# An antibody Fv against a bacterial NIPSNAP protein, mutant by mutant

A glutamate at the end of a helix marks the spot where both chains of this antibody meet on its target, a bacterial NIPSNAP family protein. The rest of the site runs back along that helix and onto neighbouring strands.

Target: MIVEMREYTLHAGKVPEYLRLYEREGLAIQREILGCMVGYYATEVGPAVNQVVHLWAYDSFEDRLRRRAKLAEHPGWQAYVQKMRPMLAAQSNRLMRPAPFFEEELRP

Starting Fv: VH: QVQLVQSGAEVKKPGASVKVSCKASGYTFGFLIYNWVRQAPRQGLEWMGMIPFDFGYTRYAQKFKDRVTMTRDTSTSTVYMELSSLRSEDTAVYYCARLNYDIFPSKLDYWGQGTLVTVSS VL: DIVMTQTPLSLSVTPGQPASISCRSSESVVSTLGNNFLYWYLHKPGQPPQLLIYLASNRASGVPDRFSGSGSGTDFTLKISRVEAEDVGVYYCMQNLDFTVTFGGGTKVEIK

Modelled complex:
């Protein structure tokens, strides 16, 4: 099992608009195709105040490859990305192994 | 703007190894997959394998799997292809090319300039 | 591995005349969402390969409209309506359906 942490830095003041757009147009698609959302957060206090962090679990690197390719191909997701990308100032990611004591909680 | 810059031409003897580098500039984050493709003289394009930049999870063409190793250095935005036990048939121009799977269509639209590797006795 | 077979191996074309190149895959290159993961490249000596057509029928940015792609499933065609001197080179079809890439054998296009 692997967990991907994705970090989006939005333009100043855009986090509320981003979250509303995502909930309305992206959330259902991404959740269905990627399969296991671990968490979805925005900075409340800290140096990265315009940042959203979201985490996804996959069975393997191969599973991530397939699911993300399918997501990118989805017409509804493409339409969402067109609206979302102007709000995005930067993004980064990190691929991680869940700690042994937490991995059991992520299994379906 | 994305650019892929490869290391310079190399001359090797049979049995040696060669390591070709491919350094990216511009946009270097997301689901980026680097592919290595070669062309021997009077032959077609031949895929050697791929490496995701964020993960190092390689997949090699069956023909090369016992002799090729692909690695990356995230601190320098550089990927490497090493081919061991060189033979004269490995004389070719070696290309790196990049896909971004965070966007659609995911296509090989960024290519390095190519690296000539000559294997001669 | 999906094998890509191109025909013909070479074409000698009078300038201004059409050219047609066929590509057949050993397995379907259609994704579960119905897209044909089939691409056409032009490779000129001393240059990296140049993308012409993506997803079977879409011209890449800056590619002249005399180039067109068609087909689906396992059978694909690249057409050049009027061959020009800068179109000389080797044309390749390519698939990348499942994170593996295979190229066709290439078709050399020359001017008579």
């Amino acid at each position: 099992m692997i967990v991907e942490m994705r970090e989006y830095t939005l333009h100043a003041g855009k986090v509320p608009e981003y979250l509303r757009l995502y909930e309305r147009e992206g959330l259902a698609i991404q959740r269905e195709i990627l399969g296991c959302m671990v968490g979805y957060y925005a900075t409340e206090v800290g140096p990265a105040v315009n940042q959203v962090v979201h985490l996804w679990a996959y069975d393997s690197f191969e599973d991530r490859l397939r699911r993300r390719a399918k997501l990118a191909e989805h017409p509804g997701w493409q339409a969402y990305v067109q609206k979302m990308r102007p709000m995005l100032a930067a993004q980064s990611n990190r691929l991680m192994r869940p700690a042994p004591f937490f991995e059991e909680e992520l299994r379906p | 703007q994305v650019q892929l810059v490869q290391s310079g031409a190399e001359v090797k003897k049979p049995g040696a190894s060669v390591k070709v580098s491919c350094k990216a500039s511009g946009y270097t984050f997301g689901f980026l997959i680097y592919n290595w493709v070669r062309q021997a003289p009077r032959q077609g394009l031949e895929w050697m394998g791929m490496i995701p930049f964020d993960f190092g999870y390689t997949r090699y063409a069956q023909k090369f799997k016992d002799r090729v190793t692909m690695t990356r250095d995230t601190s320098t935005s550089t990927v490497y292809m090493e081919l061991s036990s060189l033979r004269s048939e490995d004389t070719a121009v070696y290309y790196c090319a990049r896909l971004n799977y965070d966007i659609f269509p995911s296509k090989l639209d960024y290519w390095g300039q190519g690296t000539l590797v000559t294997v001669s006795s | 591995d999906i094998v890509m077979t191109q025909t013909p191996l070479s074409l000698s074309v009078t300038p201004g005349q059409p050219a047609s190149i066929s590509c057949r895959s050993s397995e379907s290159v259609v994704s579960t969402l119905g897209n044909n993961f089939l691409y056409w490249y032009l490779h000129k000596p001393g240059q990296p390969p140049q993308l012409l057509i993506y997803l079977a029928s879409n011209r890449a940015s800056g590619v002249p409209d005399r180039f067109s792609g068609s087909g689906s499933g396992t059978d694909f065609t690249l057409k050049i309506s009027r061959v020009e001197a800068e179109d000389v080179g080797v044309y390749y079809c390519m698939q990348n359906l499942d994170f593996t890439v295979t190229f066709g054998g290439g078709t050399k296009v020359e001017i008579k």

All structures and outcomes here come from computation, and none has been measured. Antibody residues carry HC for the heavy chain or LC for the light chain and are numbered sequentially along each; residues without a prefix belong to the target. Each mutant is compared with the parent sequence, meaning the best design up to that point.

## 1. HC D54Q/LC S31N

HC Asp54, in CDR-H2, forms a salt bridge with Arg64 and a hydrogen bond to Asn93, although it lies near the like-charged Glu4. LC Ser31, in CDR-L1, hydrogen-bonds to Glu73.

The mutant's complex is predicted to be looser, so the parent sequence stays. No reliable binding mode emerges. Removing the charge opposite Arg64 may matter, but the two mutations cannot be separated.

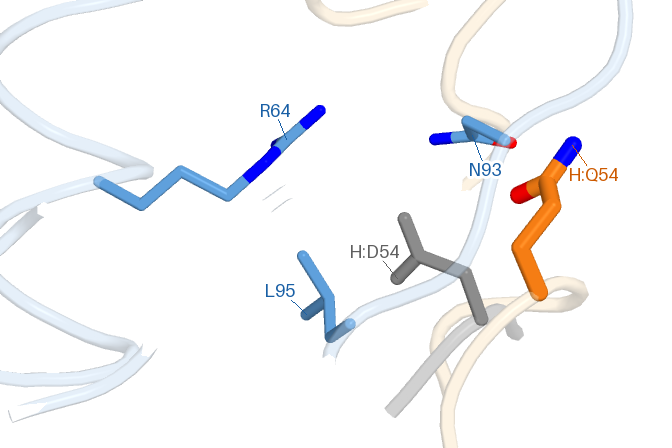
HC D54Q, with the old side chain in gray, the new one in orange, and target residues Arg64, Asn93 and Leu95 in blue. Only one of the repeated predictions is pictured each time, with dashes for its possible hydrogen bonds; the discussion ignores those that don't recur across predictions.

## 2. HC I33V/LC G34R

HC Ile33, in CDR-H1, only grazes Leu65, and LC Gly34, in CDR-L1, just reaches Glu73.

The computed verdict is a loss, and neither mutation is kept. The model cannot place this antibody with confidence, and such faint original contacts do not explain why.

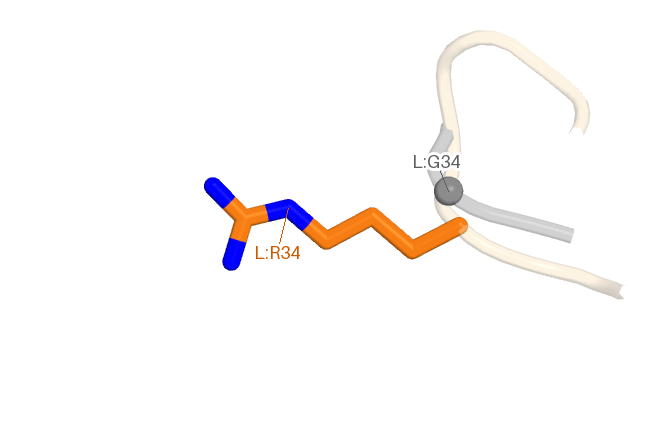
LC G34R, with no target residue near enough to be drawn.

## 3. HC F31E

HC Phe31, in CDR-H1, lies against Arg64, Leu65 and Arg68.

Predicted engagement with the target strengthens greatly, and this mutant becomes the parent sequence. HC Glu31 forms salt bridges with Arg6 and Arg64. A carboxylate apparently suits this arginine-rich patch far better than a phenyl ring, even with Glu4 close by. The surroundings adjust too: HC Tyr101 gains contacts with Arg64 and Leu65, while HC Asp54 loses its hydrogen bond to Asn93 and its close approach to Glu4.

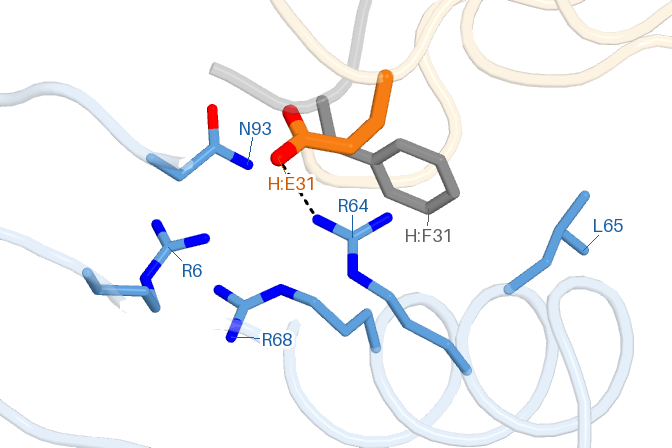
HC F31E among Arg6, Arg64, Leu65, Arg68 and Asn93.

## 4. HC D102G

HC Asp102, in CDR-H3, makes a salt bridge with Arg68.

The modelled complex is about as tight as before, and the aspartate stays. HC Gly102 merely brushes Ala72, but HC Glu31 now pairs with Arg68, which may make up for the missing bridge.

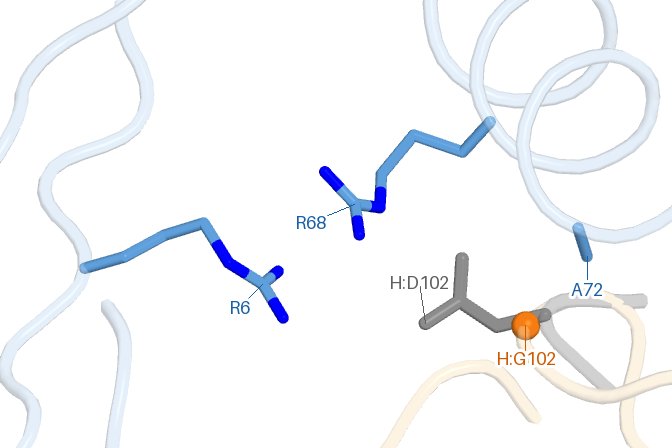
HC D102G with Arg6, Arg68 and Ala72.

## 5. HC Y101F/LC L33P

HC Tyr101, in CDR-H3, hydrogen-bonds to Arg64 and rests on Leu65. LC Leu33, in CDR-L1, covers Glu73 and His74.

The pair comes out as a predicted loss and is dropped. The antibody shifts on the target, with HC Phe101 against Leu65, Arg68 and Ala69, and HC Phe29 reaching Arg85 and Leu88. LC Pro33 retains only Glu73, against which LC Asn35 no longer packs. Proline may constrain the light-chain loop unfavourably, though either mutation could be responsible.

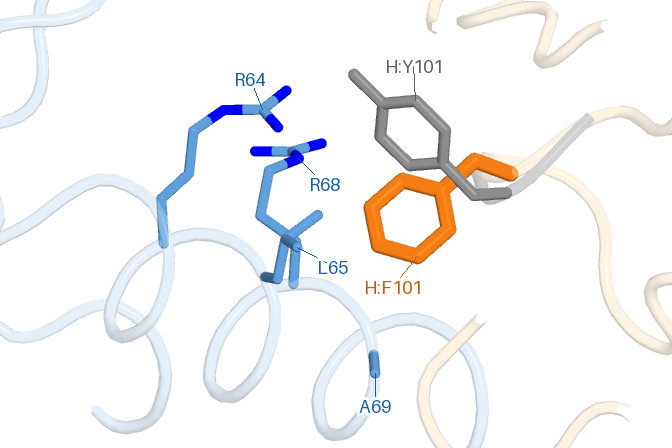
HC Y101F near Arg64, Leu65, Arg68 and Ala69, with the old binder laid onto the new pose.

## 6. LC F37R

LC Phe37, in CDR-L1, sets its ring against Glu73.

This variant's predicted engagement fades sharply, and the phenylalanine stays. One might expect arginine to pair with the glutamate, but there is no trustworthy pose to inspect, and the cause remains open.

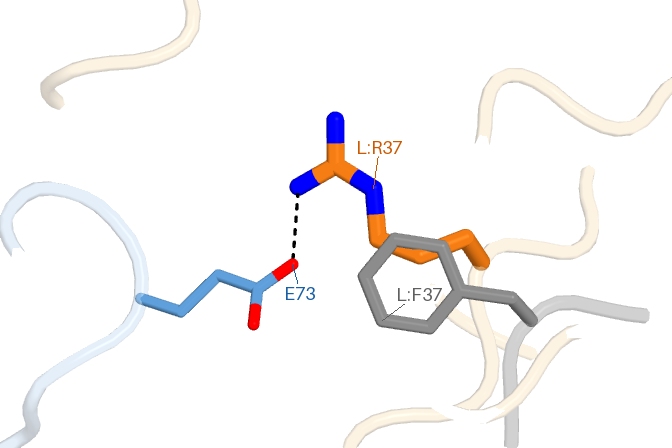
LC F37R beside Glu73.

## 7. HC P52V

HC Pro52, in CDR-H2, makes only glancing contact with Leu65.

The complex is predicted to be tighter, and the mutation joins the parent sequence. HC Val52 packs against both Phe61 and Leu65. Its branched side chain probably fills the space over this hydrophobic stretch of helix better than the proline ring does.

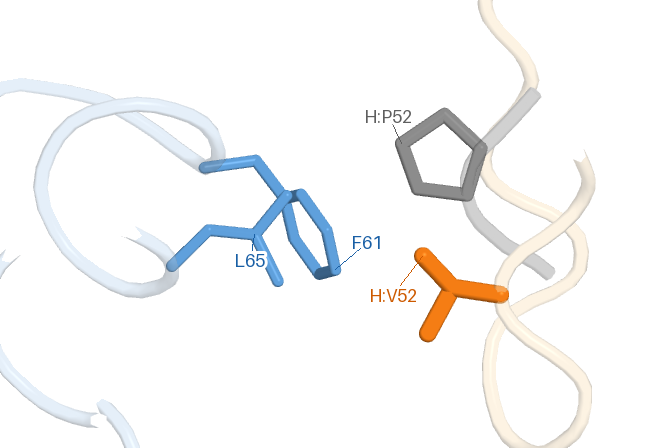
HC P52V with Phe61 and Leu65.

## 8. HC Y57F

HC Tyr57, in CDR-H2, lies on Phe61 and Glu62 and hydrogen-bonds to the latter.

The computed verdict is neutral, so tyrosine is retained. HC Phe57 preserves the packing without the hydrogen bond, suggesting that the hydroxyl adds little. A polar contact like this often just replaces one with water.

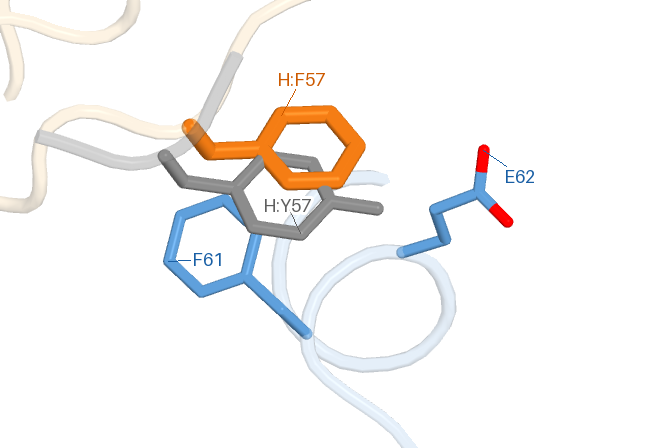
HC Y57F against Phe61 and Glu62.

## 9. LC L33R

LC Leu33 sits over Glu73 and His74, where the target helix gives way to a loop.

Engagement is expected to weaken, and the leucine stays. LC Arg33 touches the same residues but forms no salt bridge with Glu73, so it may bring a charge into the interface without compensation. Farther away, HC Tyr101 trades its hydrogen bond with Arg64 for one to the Leu65 backbone.

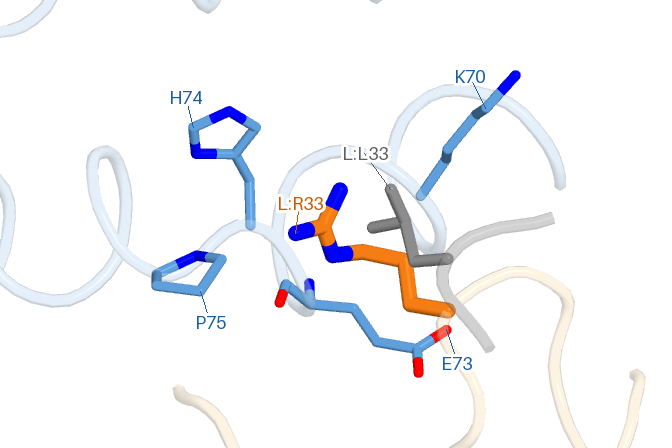
LC L33R with Lys70, Glu73, His74 and Pro75.

## 10. HC Y101L/HC S106F

Both positions lie in CDR-H3. HC Tyr101 contacts Arg64 and Leu65, whereas HC Ser106 has no consistent partner on the target.

The modelled complex is tighter, and both mutations pass into the parent sequence. HC Leu101 settles on Ala69, and HC Phe106 covers Ala69 and Ala72. Alanines leave a low, nonpolar patch on a helix, and burying it plausibly outweighs the lost polar contacts, including the salt bridges from HC Glu31 to Arg6 and LC Asp98 to Arg66. The credit belongs to the pair, since neither mutation is tested alone.

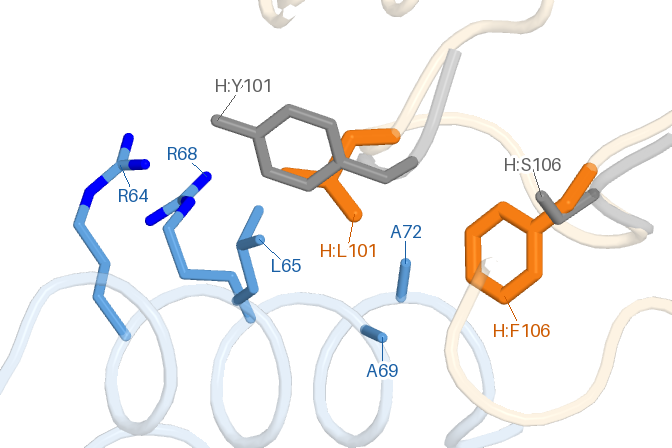
HC Y101L/HC S106F along Arg64, Leu65, Arg68, Ala69 and Ala72.

## 11. LC F37L

In the new parent sequence, LC Phe37 still leans on Glu73.

The prediction is neutral, and the mutation is not adopted. LC Leu37 makes no lasting target contact, and HC Phe104 lets go of Gln78. Neither lost contact seems to contribute much in this background.

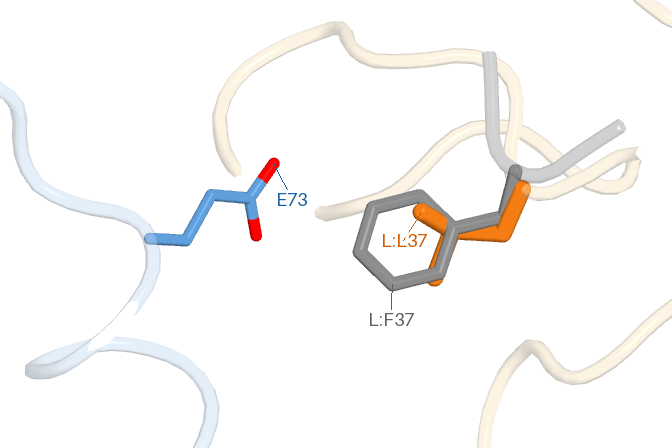
LC F37L near Glu73.

## 12. HC E31L

HC Glu31 at this stage holds a salt bridge with Arg64.

Predicted engagement falls steeply, so the glutamate stays. HC Leu31 scarcely reaches Arg64. With both leucine and phenylalanine faring much worse than glutamate, the negative charge is probably what this position needs.

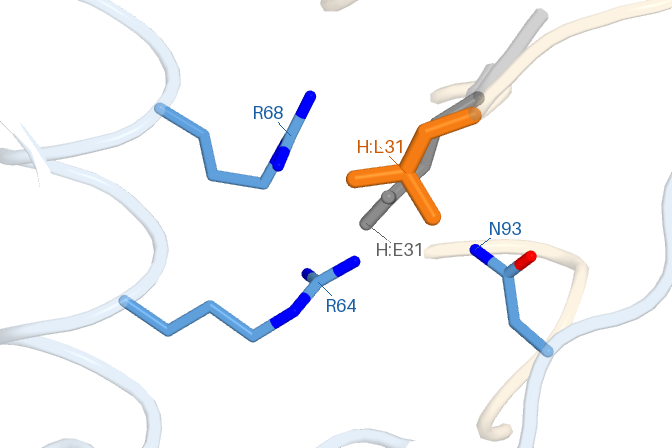
HC E31L with Arg64, Arg68 and Asn93.

## 13. LC F37K

Lysine replaces the LC Phe37 ring that rests against Glu73.

The complex is predicted to be about equally tight, leaving the parent sequence unchanged. LC Lys37 forms a salt bridge with Glu73, perhaps only repaying the cost of desolvating the charges. Positive charge alone therefore seems unlikely to explain the arginine result; side-chain shape or the earlier CDR-H3 sequence could account for the difference.

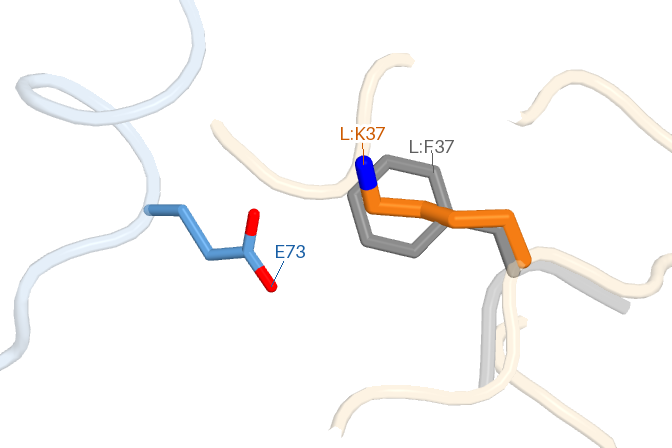
LC F37K beside Glu73.

## 14. LC D98E

LC Asp98, in CDR-L3, is only just within reach of Arg66.

The computed result is neutral, and the aspartate remains. The longer LC Glu98 packs against Arg66 without forming a salt bridge, which may be why the extra reach brings no clear benefit.

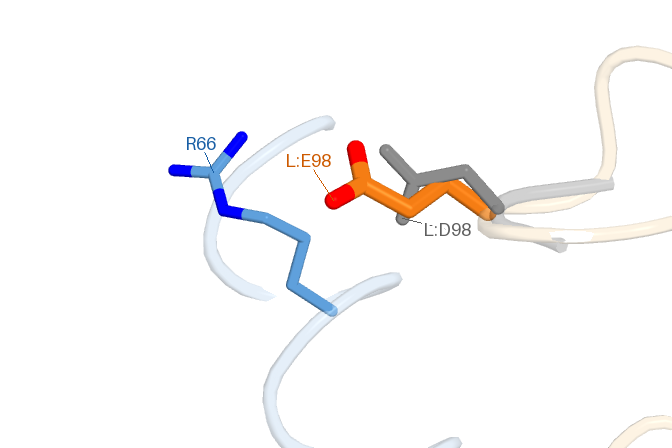
LC D98E next to Arg66.

## 15. HC Y57G/LC L33D

HC Tyr57 covers Phe61, Glu62 and Leu65 and hydrogen-bonds to Glu62. LC Leu33 spans Lys70, Glu73 and His74.

Modelled engagement weakens greatly, and the pair is discarded. HC Gly57 has no stable contact with the target. LC Asp33 gains a salt bridge with Lys70 but loses His74 and puts its charge next to Glu73. Both the missing ring and the repulsion are plausible costs, in unknown proportions.

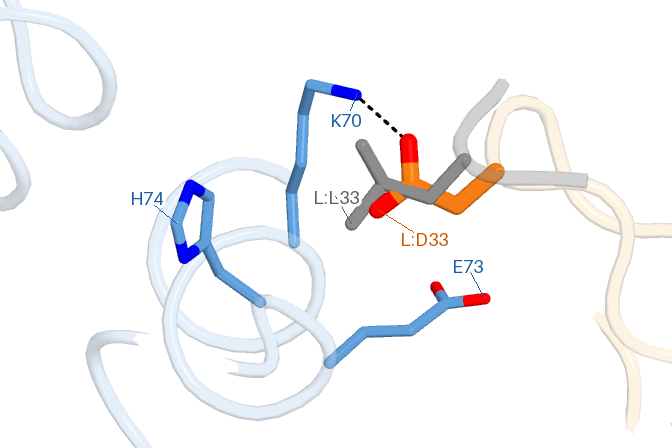
LC L33D among Lys70, Glu73 and His74.

## The resulting design

The best design carries HC F31E/P52V/Y101L/S106F with the light chain unchanged. It is predicted to bind far better than the starting Fv, and its interface is modelled with confidence.

Final Fv: VH: QVQLVQSGAEVKKPGASVKVSCKASGYTFGELIYNWVRQAPRQGLEWMGMIVFDFGYTRYAQKFKDRVTMTRDTSTSTVYMELSSLRSEDTAVYYCARLNLDIFPFKLDYWGQGTLVTVSS VL: DIVMTQTPLSLSVTPGQPASISCRSSESVVSTLGNNFLYWYLHKPGQPPQLLIYLASNRASGVPDRFSGSGSGTDFTLKISRVEAEDVGVYYCMQNLDFTVTFGGGTKVEIK

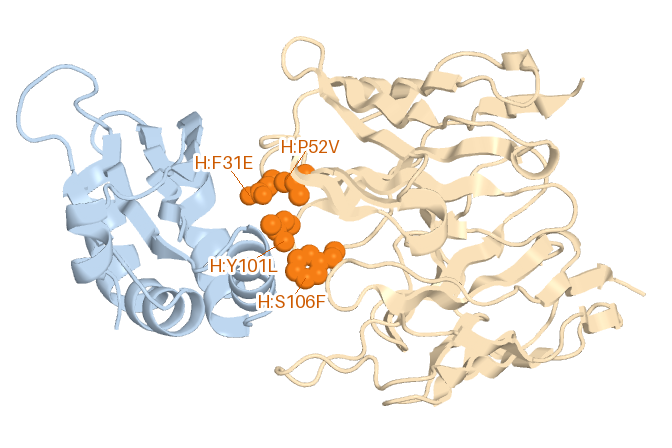
The whole final complex, with the target in pale blue, the antibody in pale orange, and side chains that differ from the start as orange spheres.

## What this target wants from a binder

Most clearly, the predictions favor glutamate at HC position 31, facing Arg64, over a hydrophobic residue. Along the same helix they favor nonpolar cover: valine at HC position 52 on Phe61, probably an aromatic ring at HC position 57 beside it, and HC Leu101 together with HC Phe106 over Ala69 and Ala72.

Around Glu73, the favored design keeps hydrogen bonds from LC Ser31 and LC Asn35, though their individual worth is untested, and leucine at LC position 33. Arginine there is predicted to weaken binding, as are the double mutants containing proline or aspartate.

There is more latitude at HC position 102, at LC position 98 and in the hydroxyl of HC Tyr57. LC position 37 accepts leucine or lysine, but arginine is best avoided. More broadly, the predictions give no reason to add positive charge around Glu73: none of the basic residues tried there improves the design, even when a salt bridge forms.